A phenylalanine on one helix of the target, a HigA family addiction module antidote protein, sits among hydrophobic neighbors where a nanobody's CDR1 and CDR2 meet. An acidic helix and the N-terminal loop complete the site.

Target: MLQHAAHPGEVLKDELEELGITPTELARQIDVPANRMSQIIQGKRSITGDTALRLGHWFKTDPQFWMNLQAQFDLVAAQETAGETIQALPTRPTEQGASTQPR

Starting nanobody: EVQLVESGGGLVQPGGSLRLSCAASGFTLEFFGMSWVRQAPGKGLEWIGRIFVVGGTKYNPSLKSLVTISRDNSKNTLYLQMNSLRAEDTATYYCATSSRRSRSELGADYWGQGTTVTVSS

Backbone model:
């Protein structure tokens, strides 16, 4: 189980700082509004498929990387918020009438 | 909780090659920048290089032709390939999380215990 998830906005910010490029300049180069980029970095906006494609193109990386990062963050955040409640919910029945214990 | 464990060190002859491993637990290695650092006997820490989250690497210019940093995300493991080893490459080698996000997202800066490489004929 994951105990620590990387924050998508901080990952993006960190990589841009290593390259010496501001988030505003990245937004300009990938043709997204600067406020959208700011919201992603602040964690107020998720990375969507469109943004992942633009980032993948710019970084020359698989766009799937950005989607996976967002998904892991979302799962850990949900676990922290509602995990105990969710664990108390029922699961799918073991099925089709066949699961009789020997003995 | 967060742990880094280096392995693969040992005695190697000059001109030889060696691959060091750094097994990570408690976090997803793929999403964090990672570094290799070494300390030769009686010397300070020397930065070897870093692998960035989105696939790039940066190396100490003096070591660039001799080392390659890679990772296997399915094994949550970082690697350091060293080639054409010389006596001056004798050192303890450490992997470490990058400090900026490590403190905020993992709670601290993390280093492994180190693995020792001795280059000797």
């Amino acid at each position: 189980m994951l105990q620590h998830a990387a924050h998508p906005g901080e990952v993006l910010k960190d990589e841009l700082e290593e390259l010496g490029i501001t988030p505003t300049e990245l937004a300009r180069q990938i043709d997204v509004p600067a406020n959208r980029m700011s919201q992603i970095i602040q964690g107020k906006r998720s990375i969507t498929g469109d943004t992942a494609l633009r980032l993948g193109h710019w970084f020359k990386t698989d766009p799937q990387f950005w989607m996976n990062l967002q998904a892991q963050f979302d799962l850990v955040a949900a676990q922290e918020t509602a995990g105990e409640t969710i664990q108390a919910l029922p699961t799918r029945p073991t099925e089709q009438g066949a699961s009789t214990q020997p003995r | 909780e967060v742990q880094l464990v280096e392995s693969g060190g040992g005695l190697v002859q000059p001109g030889g090659s060696l691959r060091l491993s750094c097994a990570a637990s408690g976090f997803t290695l793929e999403f964090f920048g990672m570094s290799w650092v070494r300390q030769a006997p009686g010397k300070g820490l020397e930065w070897i290089g870093r692998i960035f989250v989105v696939g790039g690497t940066k190396y100490n210019p003096s070591l660039k032709s001799l080392v390659t940093i890679s990772r296997d995300n399915s094994k949550n493991t970082l690697y350091l390939q060293m080639n054409s080893l010389r006596a001056e490459d004798t050192a303890t080698y450490y992997c470490a999380t990058s400090s900026r996000r490590s403190r905020s997202e993992l709670g601290a800066d993390y280093w492994g215990q180190g693995t020792t490489v001795t280059v000797s004929s």

Every structure and outcome here is computed, and none has been tested at the bench. Each mutant is compared with the parent, the best design so far. Swapped residues belong to the nanobody and their contacts to the target, with both chains numbered sequentially.

The first mutant is F31Y+R50N+E105H. F31 nestles among target A6, F65, N68, L69 and Q72, R50 pairs with E18, and E105 hydrogen-bonds to the H7 backbone. The swaps make predicted binding weaker. No reliable pose emerges, so the cause stays open.

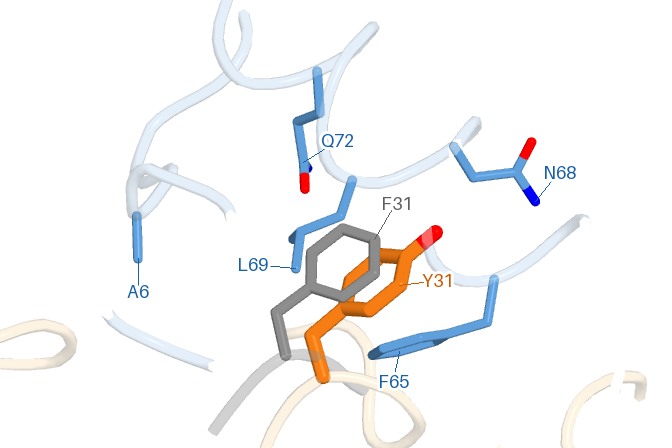
F31Y near target F65, L69 and Q72, with the old side chain gray, the new orange and the target blue. In every panel, a dashed line is a polar contact in that particular model; the text follows the consensus of the predictions, so the two can differ.

In T28D+R100D+R101S, T28 starts out hydrogen-bonded to target Q72, R100 salt-bridged to D14 and E17, and R101 against E10, V11 and D14. Set against the parent, its modelled binding is inferior. The pose is uncertain, but added negative charge may suit the acidic helix poorly.

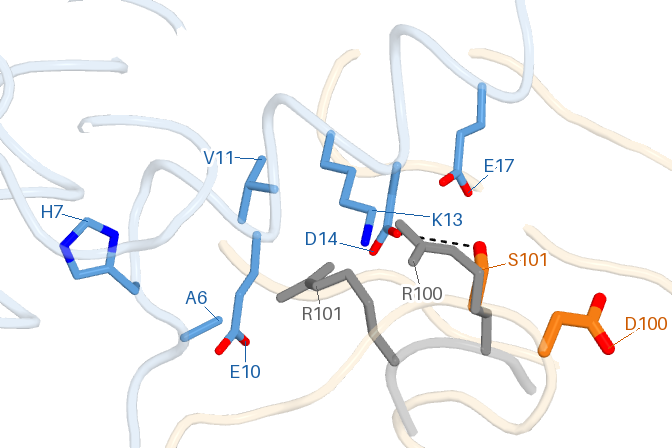
R100D+R101S near target E10, D14 and E17.

Let's talk about V54I+R101S+S102R. V54 rests on target E15, F59, F65 and W66, R101 lies along the acidic helix, and S102 has no steady partner. The combination greatly helps predicted binding and becomes the parent. I54 adds T61 and a backbone hydrogen bond to E15, so its extra carbon may fill the aromatic pocket better, though no swap is isolated. S101 only grazes E10, R102 finds no lasting contact, and nanobody R100 loses its bridge to D14.

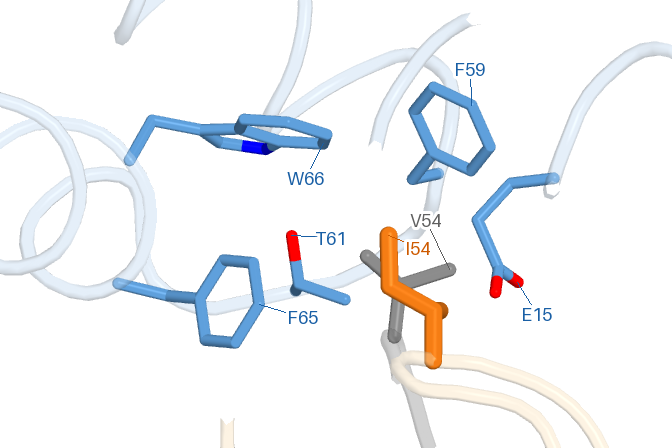
V54I among target F59, T61, F65 and W66.

G55T+S99P replaces a glycine whose backbone bonds to target E15 and a serine that brushes D14. It is favorable for computed binding and is carried forward. T55 keeps the backbone bond, adds a side-chain hydrogen bond to E15 and leans on L19, while P99 skims H4 and E10. Threonine's hydroxyl and methyl plausibly suit an acid beside a leucine, and proline may steady CDR3.

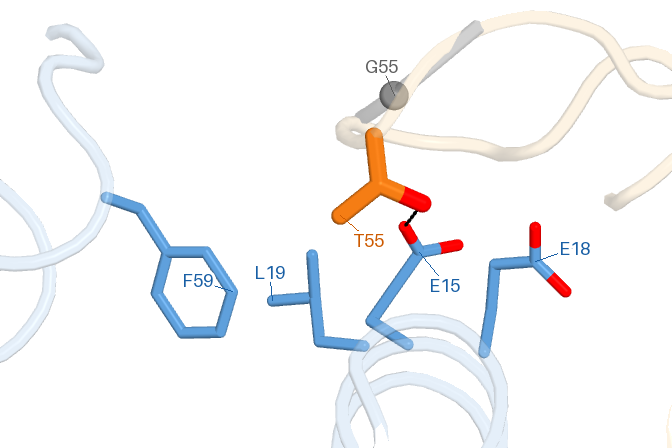
G55T beside target E15 and L19.

T55M+R103Y changes that threonine and an arginine with no steady contact. It is predicted to disfavor binding. M55 reaches target F59 and Y103 makes a backbone bond to D14, but the hydroxyl bond to E15 disappears, which may outweigh both gains.

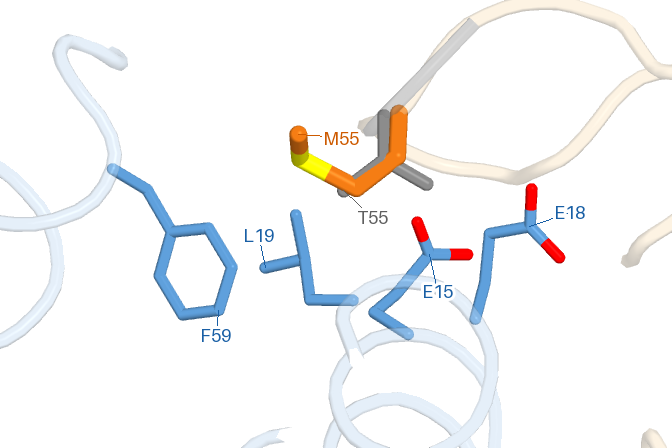
T55M beside target E15, L19 and F59.

Before G26L+R50S+V53I, G26 pairs backbone to backbone with target Q3 and H4, R50 grazes D14, and V53 sits on V11 and F65 with a backbone bond to E15. The swaps weaken modelled binding. L26 touches Q3 but loses the H4 bond, S50 has no steady partner, and I53 keeps valine's contacts. Disturbed backbone pairing is one possible cause.

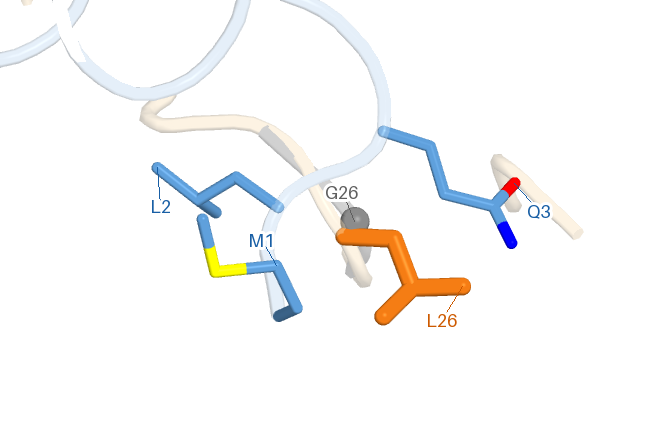
G26L beside target M1, L2 and Q3.

E30S+V53A shortens two side chains that lie against target F65. Compared with the parent, its predicted binding is inferior. S30 hardly reaches F65 and A53 lets go of V11. The thinner packing probably matters more than a new contact between nanobody T55 and target F59.

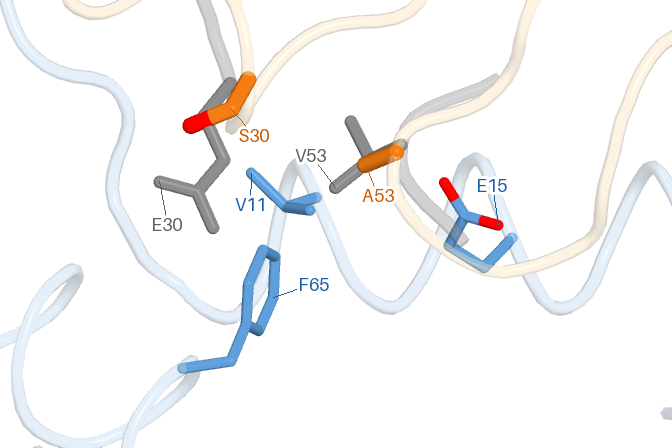
E30S+V53A near target V11, E15 and F65.

Now consider F52N+V53F+K58Y. F52 covers target E15 and E18, V53 meets V11 and F65, and K58 brushes E18. This mutant badly hurts computed binding. Y58 settles on E18, but N52 retains only glancing contacts and F53 loses the backbone bond to E15. A ring may be too bulky at 53, yet useful at 52.

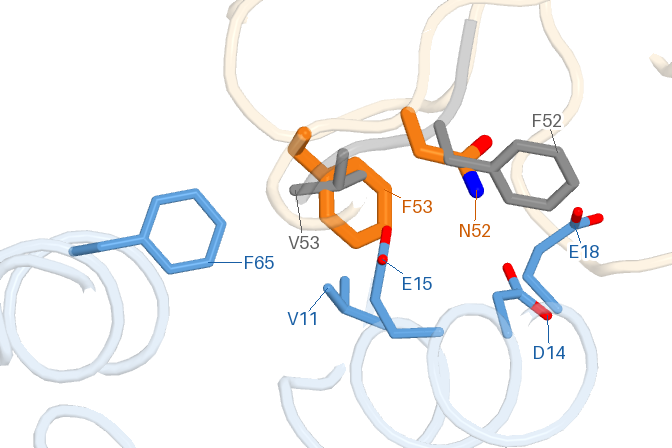
F52N+V53F near target V11, E15, E18 and F65.

With T28S+R102P+Y110F, the parent contacts at stake are T28's hydrogen bond to target Q72, a salt bridge R102 now makes with D14, and Y110's light touch on H4. The set is about neutral for predicted binding, and the parent stays. The bond and bridge vanish and nanobody F52 leaves E15, while F110 presses closer on H4, perhaps compensating.

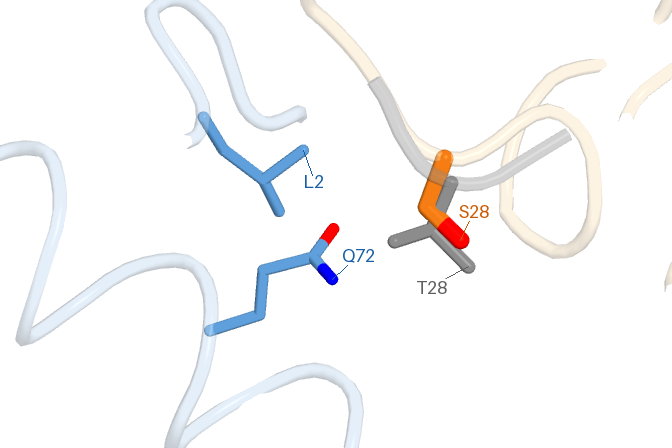
T28S beside target L2 and Q72.

F27M+F31W alters two CDR1 rings, F27 on target H4 and F31 on F65, N68, L69 and Q72. It strongly disfavors modelled binding. W31 keeps those partners, but M27 only skims Q3 and H4. Although nanobody V2 gains H4, the bonds from G26 to Q3 and T28 to Q72 break, and I54 leaves F65. The swaps may shift the loop's seating.

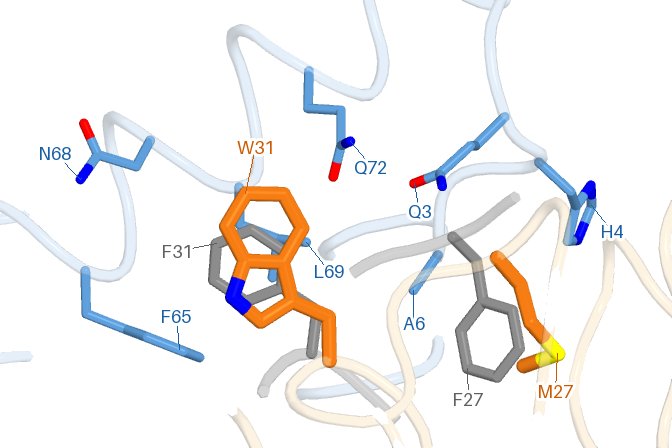
F27M+F31W near target H4, F65, L69 and Q72.

G26E+T28V+F52V involves the glycine paired with target Q3 and H4, the threonine bonded to Q72, and the ring over E15 and E18. It makes predicted binding much weaker. E26 and V52 keep their partners and nanobody R50 gains a bridge to E18, but V28 touches L2 and Q72 without a hydrogen bond. T28S loses that bond in a neutral mutant, so the cause may instead be the smaller residue at 52 or the replaced glycine.

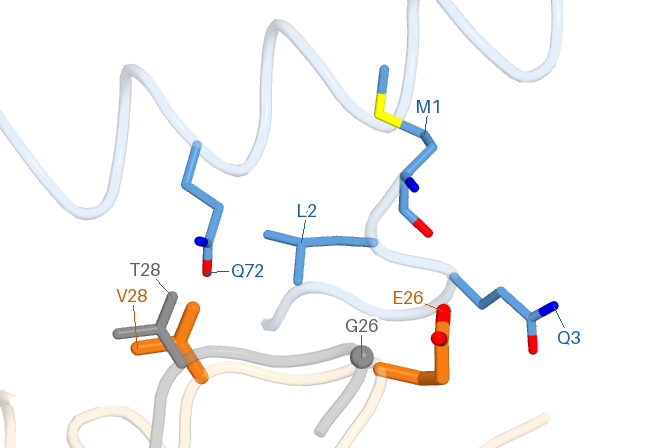
G26E+T28V near target L2, Q3 and Q72.

In T28D+R100H+G107D, the outgoing T28 bonds to target Q72, R100 grazes H4 and E10, and G107 has no steady contact. Its computed binding proves superior, making it the parent. D28 keeps a Q72 hydrogen bond and fits against L2 and Q72, H100 brushes E10, and D107 stays unengaged. Nanobody S101 gains hydrogen bonds to E10, so either loop could contribute. The earlier setback involving T28D probably reflects its companion swaps or its different parent.

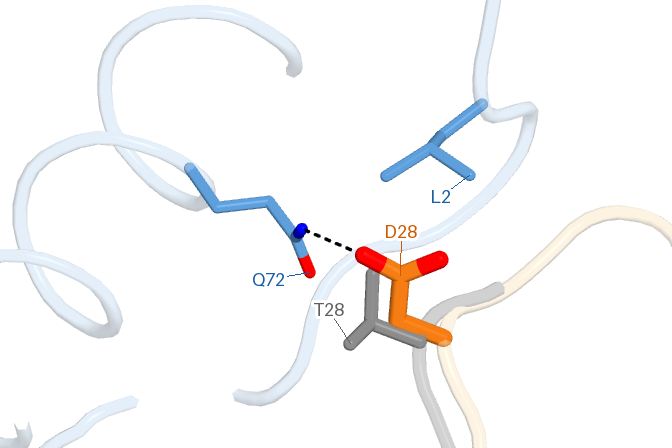
T28D beside target L2 and Q72.

Let's turn to V53N+T55Y+S101Y. V53 rests on target V11 and F65, while the hydroxyls of T55 and S101 bond to E15 and E10 respectively. The trio sharply hurts predicted binding. N53 keeps its contacts but puts an amide against hydrophobic surface. Both tyrosines touch the helix without those side-chain bonds, and nanobody I54 leaves T61. Small hydroxyl residues seem better sized for these glutamates.

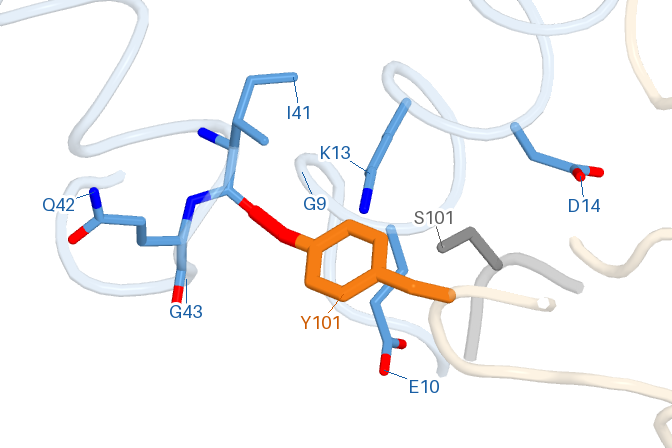
S101Y near target E10, K13 and D14.

F32W+T55R replaces a ring lying on target H4, A5 and A6 and the threonine bonded to E15. It is unfavorable for modelled binding. W32 loses A6, and R55 trades the side-chain bond to E15 for a salt bridge with E18. Complementary charge apparently cannot make up for the lost fit.

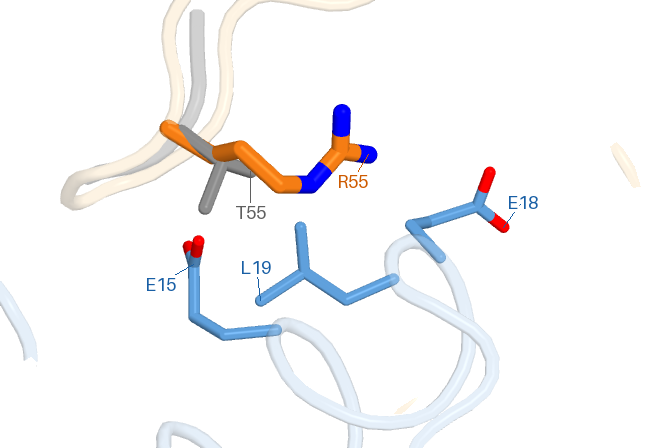
T55R beside target E15, E18 and L19.

F32V+I54L+S101K changes the same ring, the isoleucine in the target's aromatic pocket and the serine bonded to E10. It is predicted to disfavor binding heavily. V32 and K101 have no steady contacts and L54 misses T61. Elsewhere on the nanobody, K58 loses a bridge to E18 while V2 gains a backbone bond to Q3. The scattered losses likely add up.

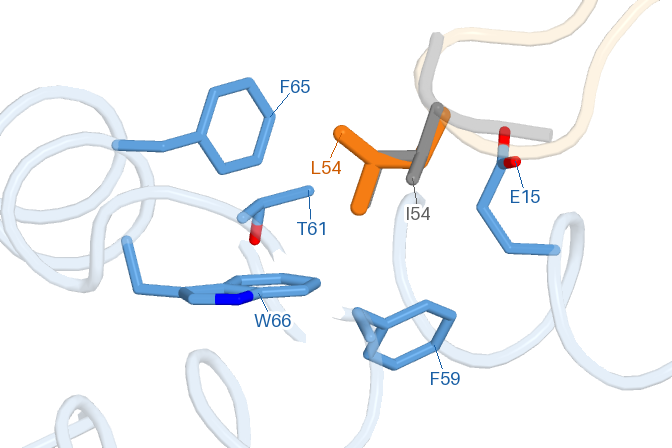
I54L among target F59, T61, F65 and W66.

For F52Y+I54Y, the parent has F52 across target D14, E15 and E18, and I54 against E15, F59, T61, F65 and W66. The swaps make computed binding far weaker. Y52 adds a hydrogen bond to E18, and Y54 gives up only its packing against E15. These contacts hardly explain so large a drop, though tyrosine may crowd the pocket.

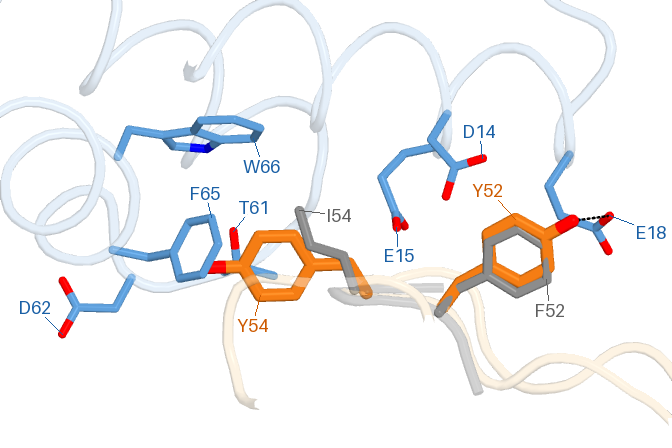
F52Y+I54Y near target E15, E18, F65 and W66.

The best design carries T28D+V54I+G55T+S99P+R100H+R101S+S102R+G107D. It is predicted to bind far better than the start, with moderate confidence in the modelled interface.

Final nanobody: EVQLVESGGGLVQPGGSLRLSCAASGFDLEFFGMSWVRQAPGKGLEWIGRIFVITGTKYNPSLKSLVTISRDNSKNTLYLQMNSLRAEDTATYYCATSPHSRRSELDADYWGQGTTVTVSS

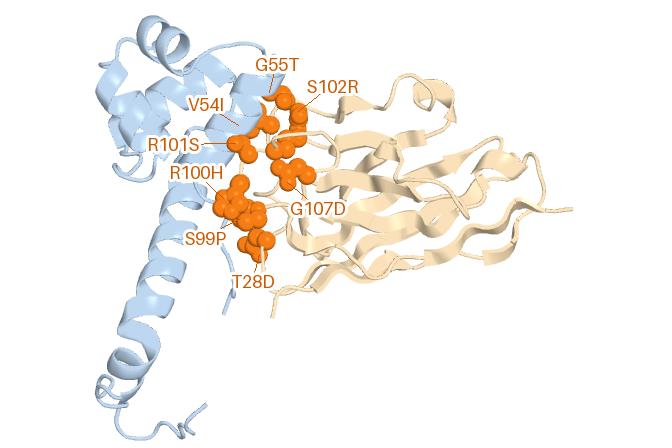
The final complex, target pale blue and nanobody pale orange, with side chains that differ from the start as orange spheres.

Because swaps come in groups, preferences at single positions are inferences. The predictions favor a hydrophobic core around target F65, with the nanobody supplying phenylalanine at 31, valine at 53 and isoleucine at 54. Along the acidic helix, they favor small hydroxyl residues at nanobody 55 and 101 to bond with target E15 and E10, phenylalanine at 52, and basic residues at 50, 58 and 102 facing target D14 and E18. Nanobody G26, F27 and F32 hold the N-terminal loop, while D28 bonds to target Q72. The predictions argue against larger rings at 31 or 32, aromatics at 53 or 54, long side chains at 55 or 101, replacing G26, and shrinking F32 or F52.